The target is a peptidase S24/S26A/S26B/S26C domain-containing protein from Bacillota.

Target sequence: MQIKNTSINDLYPVIAQLLENQDVKLIIKGNSMYPLLRSNVDSVVLTKKNKIKKYDVLFYKRENGEYIIHRLIGKKDNAFSMAGDFETELEYPIYEHQVIAVIRSFYRGKKHISCSNLLYKAYSFLWVMLFPNRSLIIAAIKKARYALQNKRWKLL

Starting binder: GPERIGKILAALKKKEDIDKYVDELKEIKNKLPDKAFVMIVVGFLMKVKESPDPDKKKTLFLILIFKAVSSDKTVTNSLLKYFEGVEAINSQ

Predicted structure:
Amino acid sequence: MQIKNTSINDLYPVIAQLLENQDVKLIIKGNSMYPLLRSNVDSVVLTKKNKIKKYDVLFYKRENGEYIIHRLIGKKDNAFSMAGDFETELEYPIYEHQVIAVIRSFYRGKKHISCSNLLYKAYSFLWVMLFPNRSLIIAAIKKARYALQNKRWKLL
Amino acid sequence: GPERIGKILAALKKKEDIDKYVDELKEIKNKLPDKAFVMIVVGFLMKVKESPDPDKKKTLFLILIFKAVSSDKTVTNSLLKYFEGVEAINSQ
């Protein structure tokens, strides 16, 4: 039974504390990590941060208090540049002390995929390398999704 | 039981108060069946929504609760079931 009007957001302030003794699975909210992760469908498994590596997906707190799950794109002047997989603009600066957790694995639907998986690593590398091309790539994804949705509607 | 938890919640006004009450809440938890403790603290979380500054009080109380139960995975997991979209992973 759920607490009425309670959301996962109420737990974000205590996630670092929970991670001292266990990993935590969180459902994804929002579409900023699409196409990898779908809102309200897919989940991530958070683990206590240790060593932050290139292309990691991080759980961190913005200065305005928002909790975010986005990908590490680059590092400059001892700060991180972050972006969601479905975003075209970098968020900078994000400092290491703002990082709460690293994603160790994720659930795409029911399928559990480790971030150590070679195909995932190839995806994460390629997606970051193609960052200058993201506006074009995302526009193409949006057109393909729209066309598929219209095709299904016409067939019904 | 419930009276003592209510007094702790009433006294909890700022972040610095949390560590004052961790051991007391842990003691109360250890004297109760797990289900009873969980139901009592969830009940108080519902009542916090009626206070003048519910978001701050809720945050302080949640931090206190999860600190007090941090070593007890059964109780921690039972509490997490009251929150949609979160699950503890027992990987140790």

All structures here were computed, and every change in binding reflects a model's assessment of the variant's interface rather than a measurement.

Step 1 made the swaps I63L/L80Y/I89V in the binder. I63, in helix 4, had packed on target V14, while L80, in helix 5, only grazed target L11 and L18. I89, in the binder's strand, had a backbone hydrogen bond to target D23 and lay against D23 and K25. Predicted affinity was lower, so the starting design was kept. L63 gained target Q17, Y80 packed on target L11 and L18, and V89 added target V45. However, binder S70 and K73 lost their hydrogen bonds to target N21, which may have outweighed the extra packing.

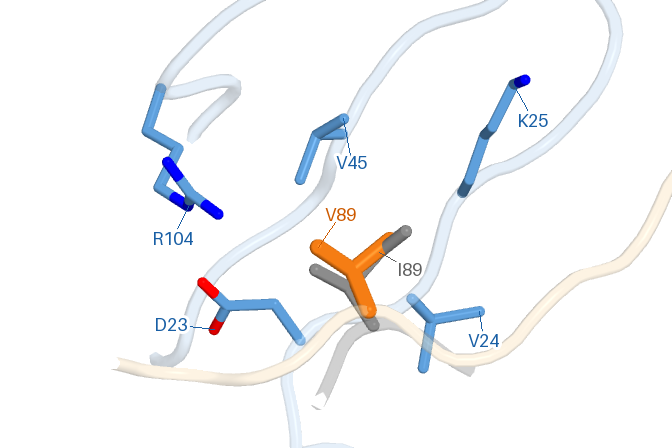
I89V near target D23, V24, K25, V45 and R104, with the old side chain gray, the new one orange and target residues blue. These views use one predicted model apiece and draw its polar contacts as dashes; the text follows the consensus of the predictions, so the two can differ.

Step 2 tried L62F/E87D. In helix 4, L62 had rested on target D10. In the strand, E87 had met target K25 through a backbone hydrogen bond, packing and a salt bridge. The pair was predicted to be strongly deleterious. F62 touched target T6 as well as D10, but D87 kept only the backbone bond. Aspartate was probably too short to lie along the lysine, though the bulkier F62 may have shared the blame.

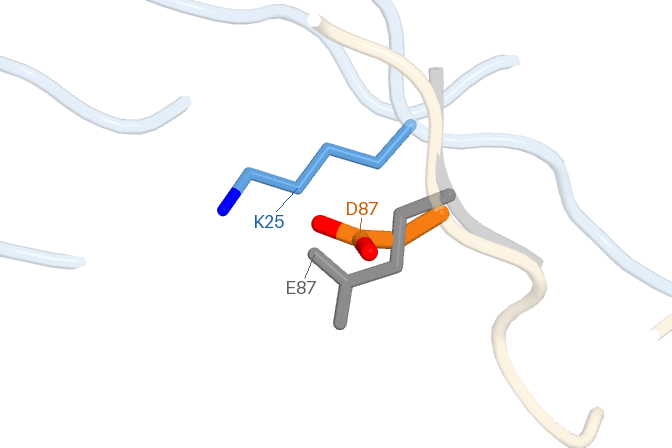
E87D beside target K25.

Step 3 was L62R/K67F/S70A. L62 had contacted target D10, K67 had packed on target Q17, and S70, just past helix 4, had a backbone hydrogen bond to target N21. Predicted affinity fell sharply. None of the new residues held a steady contact, and the binder shifted, bringing its F61, L64 and I65 onto the target and breaking the salt bridge from its K58 to target D10. Helix 4 apparently could not keep its seat with this combination.

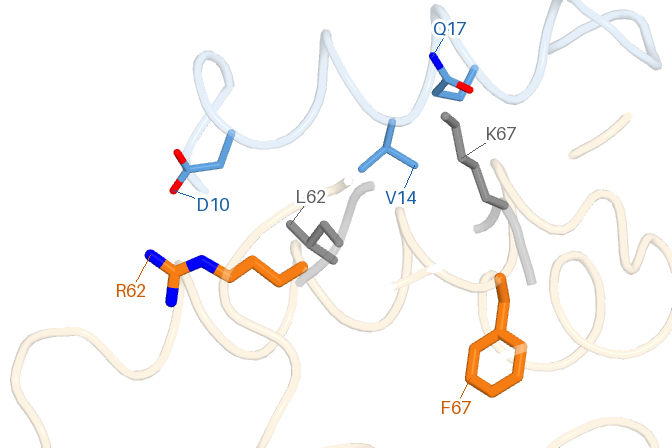
L62R and K67F with target D10, V14 and Q17.

Step 4 combined L62T/A88D, replacing the leucine over target D10 and a strand alanine that packed on target Q22. The variant had lower predicted affinity. T62 and D88 only brushed the target. Hydrogen bonds appeared elsewhere, but binder V86 left target L11 and L26, and binder I89 lost its backbone bond to target D23. A charge in place of the small alanine may have loosened the strand.

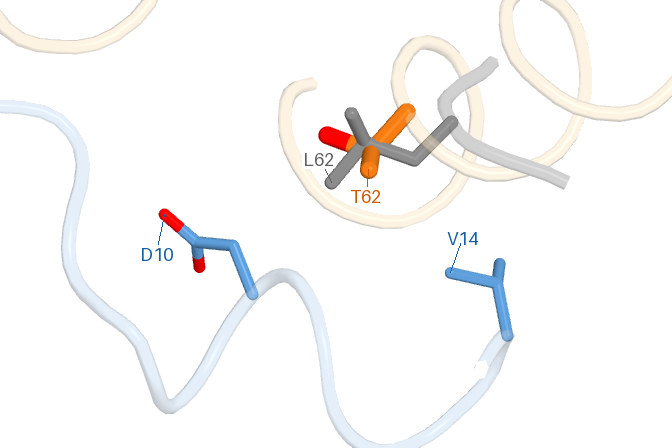
L62T with target D10 and V14.

Step 5 introduced Y82R/F83Y/E87Q. Y82, at the end of helix 5, had packed on target M1 and I3, the loop residue F83 on target T6 and L11, and E87 on target K25, its salt bridge partner. The set was predicted to be beneficial and became the best design so far. R82 only skimmed target I3 and T6, Y83 kept the phenylalanine's contacts, and Q87 retained the backbone bond and packing with target K25. The contacts did not explain the gain, but they suggested that the salt bridge was dispensable and that length mattered more than charge at 87.

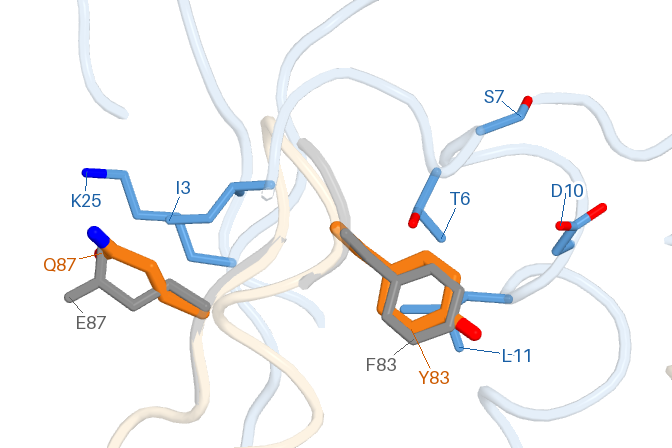
F83Y and E87Q with target I3, T6, S7, D10, L11 and K25.

Step 6 applied K58E/R82L/S91A to that design. K58, in helix 4, had packed against target D10 and formed a salt bridge with it. R82 had lightly touched target I3 and T6, and S91, near the binder's C terminus, target Q22 and D23. Predicted affinity was much lower, and the model could not place the binder reliably. Putting an acid opposite target D10 was a plausible cause, though not an isolated one.

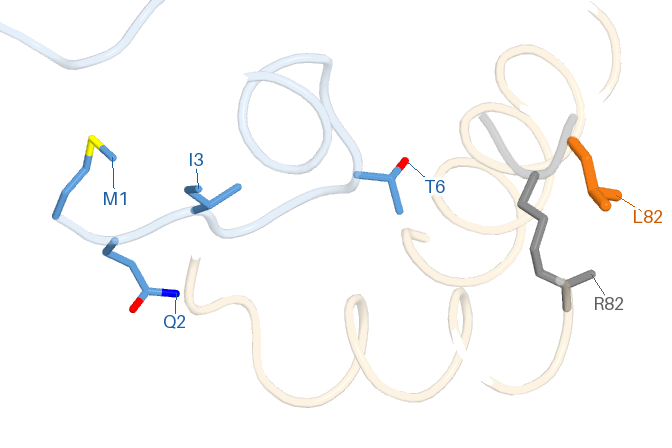
R82L near target M1, Q2, I3 and T6.

Step 7, K58E/R82Y/S91A, altered the same salt bridge to target D10 and the same light contacts, this time restoring the original tyrosine at 82. This too was predicted to be strongly deleterious. Y82 packed on target I3, as did binder V42 and M46, and A91 grazed target D23 and R104. E58 sat close to the like charge of target D10. Binder K49 took up a salt bridge with that aspartate, but this apparently did not offset the likely repulsion.

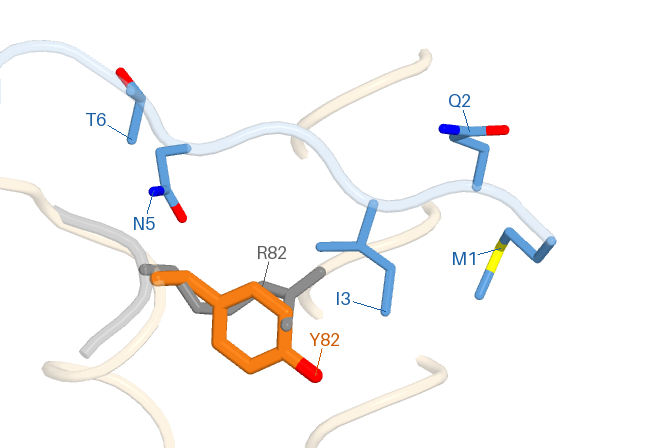
R82Y near target M1, Q2, I3, N5 and T6.

Step 8 tested G85I/Q87Y. G85, in the loop leading into the strand, had a backbone hydrogen bond with target I27, and Q87 had bonded to and packed along target K25. Predicted affinity dropped steeply, with no dependable binding arrangement. Glycine allows backbone angles and close approaches that a branched side chain resists, so I85 may have disrupted the strand pairing. The tyrosine's part could not be separated.

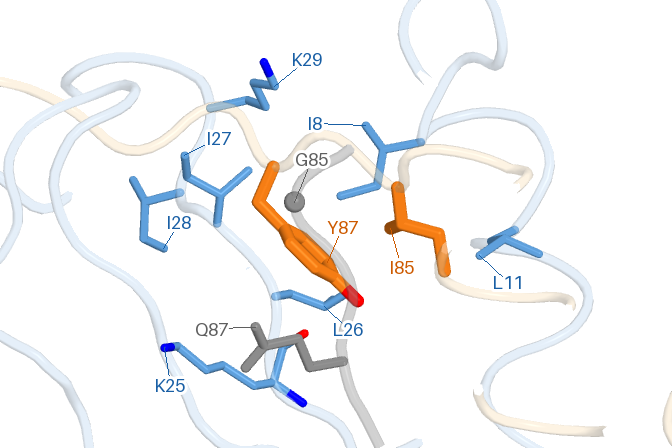
G85I and Q87Y laid onto the earlier design's pose, with target I8, L11 and K25 through K29.

Step 9 made just R82L/S91A, at the residues that had skimmed target I3 and T6 and target Q22 and D23. Predicted affinity was far lower. L82 packed on target I3, but the binder moved, A91 ended up near target K29, and binder K73 lost its hydrogen bond to target N21. Charge reversal at 58 was therefore not needed for the loss in step 6. S91A was common to steps 6, 7 and 9, making it a suspect, although it was never tried alone.

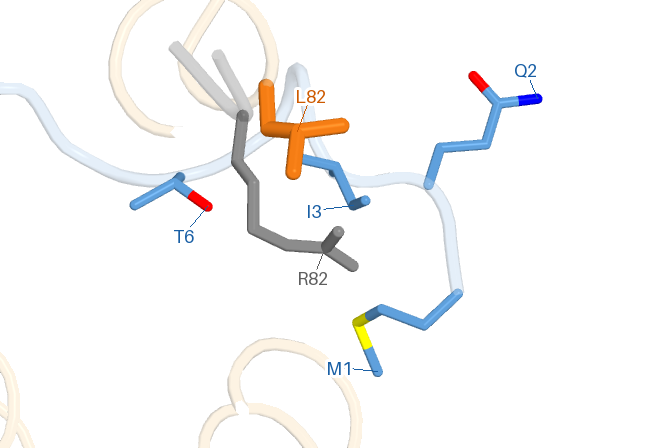
R82L with target M1, Q2, I3 and T6.

Step 10 changed a stretch of helix 5 with L80T/K81Y/R82A. L80 had packed on target L18, K81 had no lasting contact, and R82 lay lightly against target I3 and T6. The swaps were predicted to be highly deleterious, and the binder's placement became uncertain. A short, polar threonine would cover target L18 poorly, and it also favors helices less than leucine does, either of which could have contributed.

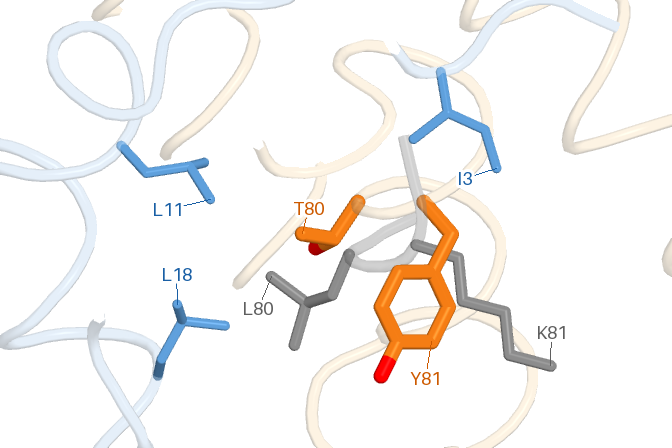
L80T and K81Y laid onto the earlier design's pose, with target I3, L11 and L18.

Step 11 was I63N/F66A/E84K. F66, in helix 4, had covered target L11, V14 and L18. I63 had grazed target P13, V14 and Q17, and the loop residue E84 target T6 and I8. Predicted affinity was much lower, and no trustworthy complex emerged. Removing the phenyl ring probably left the target's hydrophobic helix face uncovered, and a polar asparagine nearby would have done little to compensate.

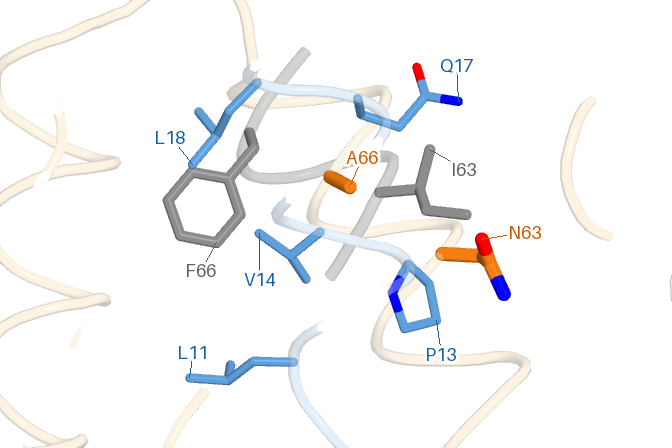
F66A and I63N with target L11, P13, V14, Q17 and L18.

Step 12 paired M39F/S91H. M39, in helix 3, had made no steady contact with the target, and S91 had only brushed target Q22 and D23. Predicted affinity went down. F39 also stayed off the target, while H91 packed on target Q22 and D23 and hydrogen-bonded to D23. These added contacts did not account for the decline, and an effect of F39 within the binder remained possible.

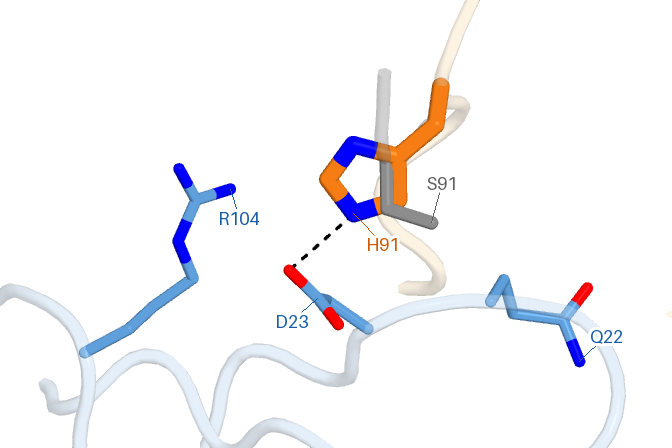
S91H with target Q22, D23 and R104.

Step 13 brought in T76L/Y83T/G85K. T76, in helix 5, had been at the fringe of target L18 and Q22. Y83 had packed on target T6 and L11, and G85 had paired with the backbone of target I27. The result was predicted to be strongly deleterious, with no well-defined docking. Threonine likely could not fill the ring's space, and, as in step 8, a side chain at 85 may have obstructed the approach to the target's strand.

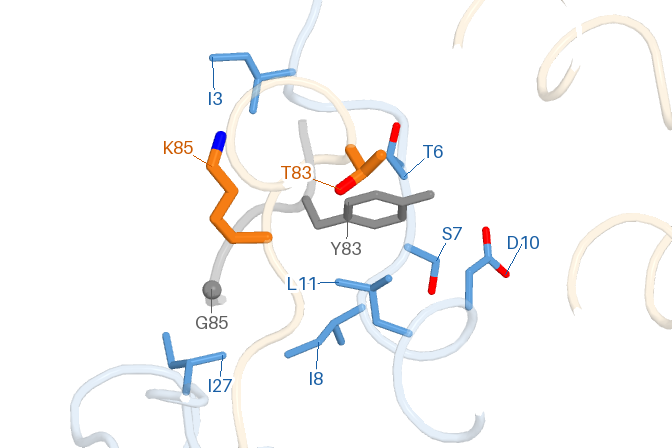
Y83T and G85K laid onto the earlier design's pose, with target I3, T6, S7, I8, D10, L11 and I27.

Step 14 used K58Y/F66Q/V86W. K58 had supplied the salt bridge to target D10, F66 had covered target L11, V14 and L18, and V86, in the strand, had nestled against target I8, L11 and L26. Predicted affinity fell a long way, and the model settled on no convincing complex. Each swap offered a possible reason: a lost charge pair, a polar group on a hydrophobic patch, and a large ring where valine had fitted.

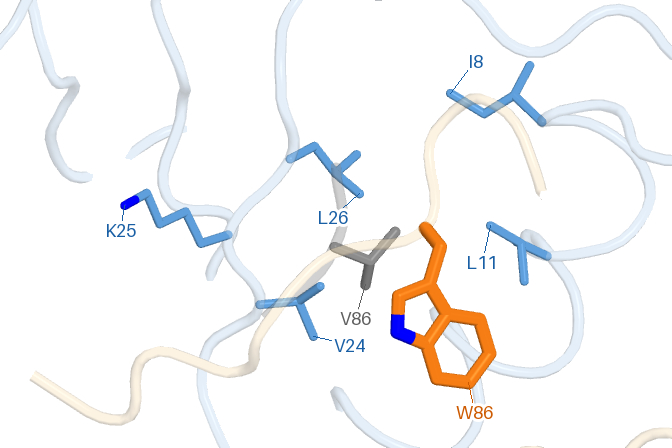
V86W with target I8, L11, V24, K25 and L26.

Step 15 tried Y83V/E84I/Q87E. Y83 had rested on target T6 and L11, E84 had skimmed target T6 and I8, and Q87 had run alongside target K25. Predicted affinity was far lower, and the binding position was unresolved. Because glutamate at 87 had paired with target K25 in the starting design, the loop swaps seemed the likelier cause. As in step 13, a small branched residue had replaced the ring at 83.

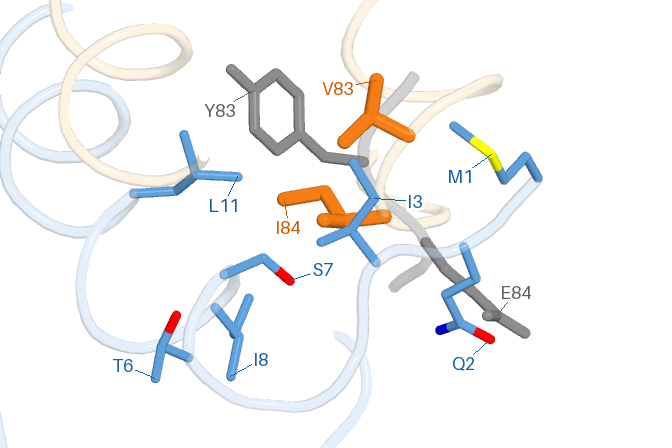
Y83V and E84I with target M1, Q2, I3, T6, S7, I8 and L11.

Step 16 made S70G/I89V. By then S70 only grazed target Q17 and N21, while I89 still bonded to the backbone of target D23 and packed on D23 and K25. Predicted affinity was higher, and this became the best design so far. G70 lightly touched target N21 and Q22. V89 kept the backbone bond and packed on target D23 and V24, while binder L62 no longer packed on target D10. Glycine may have eased the turn between helices 4 and 5. I89V had also been in the lower-ranked variant of step 1, so its own contribution stayed uncertain.

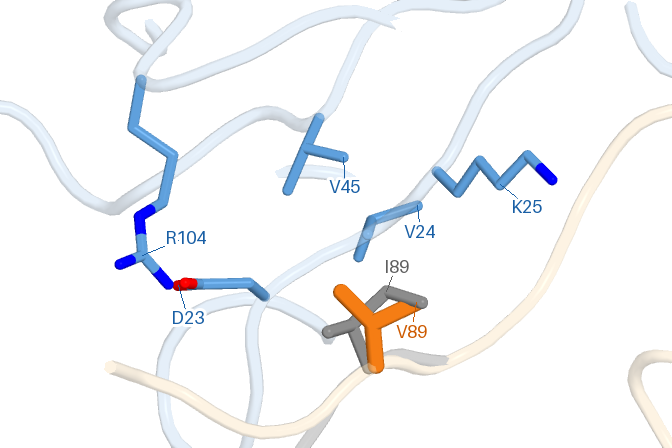
I89V with target D23, V24, K25, V45 and R104.

Step 17 put K73R/L80F into helix 5. K73 had hydrogen-bonded to target Q22 and the backbone of target N21, and L80 had packed on target L11 and L18. The pair was predicted to be deleterious. R73 made no stable contact. F80 kept the leucine's partners and added target Q22, but binder F66 lost target V14. The missing lysine bonds may have been costly, and, as with tyrosine in step 1, a ring at 80 may have crowded its neighbors.

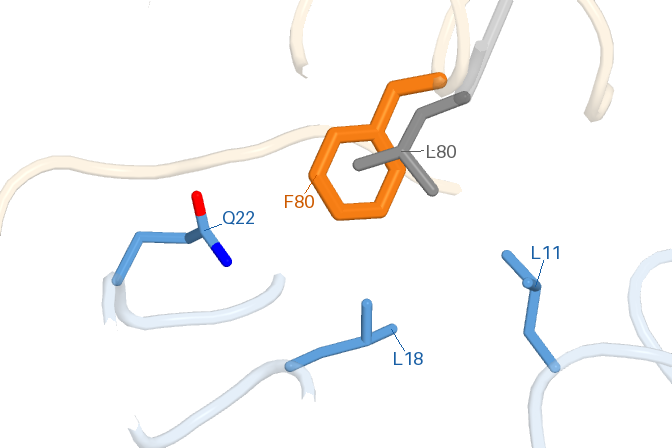
L80F with target L11, L18 and Q22.

The overall best was the design from step 16, carrying S70G/Y82R/F83Y/E87Q/I89V. Its predicted affinity was much higher than that of the start, and its interface was modelled with confidence.

Final binder: GPERIGKILAALKKKEDIDKYVDELKEIKNKLPDKAFVMIVVGFLMKVKESPDPDKKKTLFLILIFKAVGSDKTVTNSLLKRYEGVQAVNSQ

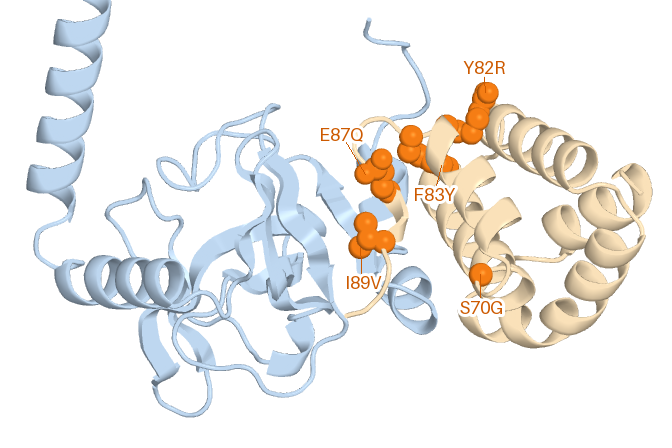
The whole final complex, with the target pale blue, the binder pale orange and side chains that differ from the start as orange spheres.

The predictions favored a binder that covered the target's hydrophobic L11, V14 and L18 while pairing a strand with the target's D23 to I27. Since swaps always came in groups, the preferences at single positions were inferences. On the binder, the hydrophobic cover came from aliphatic L62, I63 and L80, aromatic rings at 66 and 83, and a compact V86 against target I8, L11 and L26. The backbone pairing ran through G85, Q87 and V89, and appeared to suit glycine at 85, a long polar side chain at 87 and a small one at 88. Around the edges, the favored design kept K58 opposite target D10, K67 on target Q17 and K73 bonded to target N21 and Q22, with a backbone bond from R82 to target T6, glycine at 70 and serine at 91.

The predictions disfavored variants with an acid at 58 or 88, a side chain at 85, no ring at 66 or 83, extra bulk at 80 or 86, or a replacement for L62, K73 or S91. Added packing on target I3 brought no predicted benefit in the variants that had it, and new contacts counted for little when the established hydrogen bonds were lost.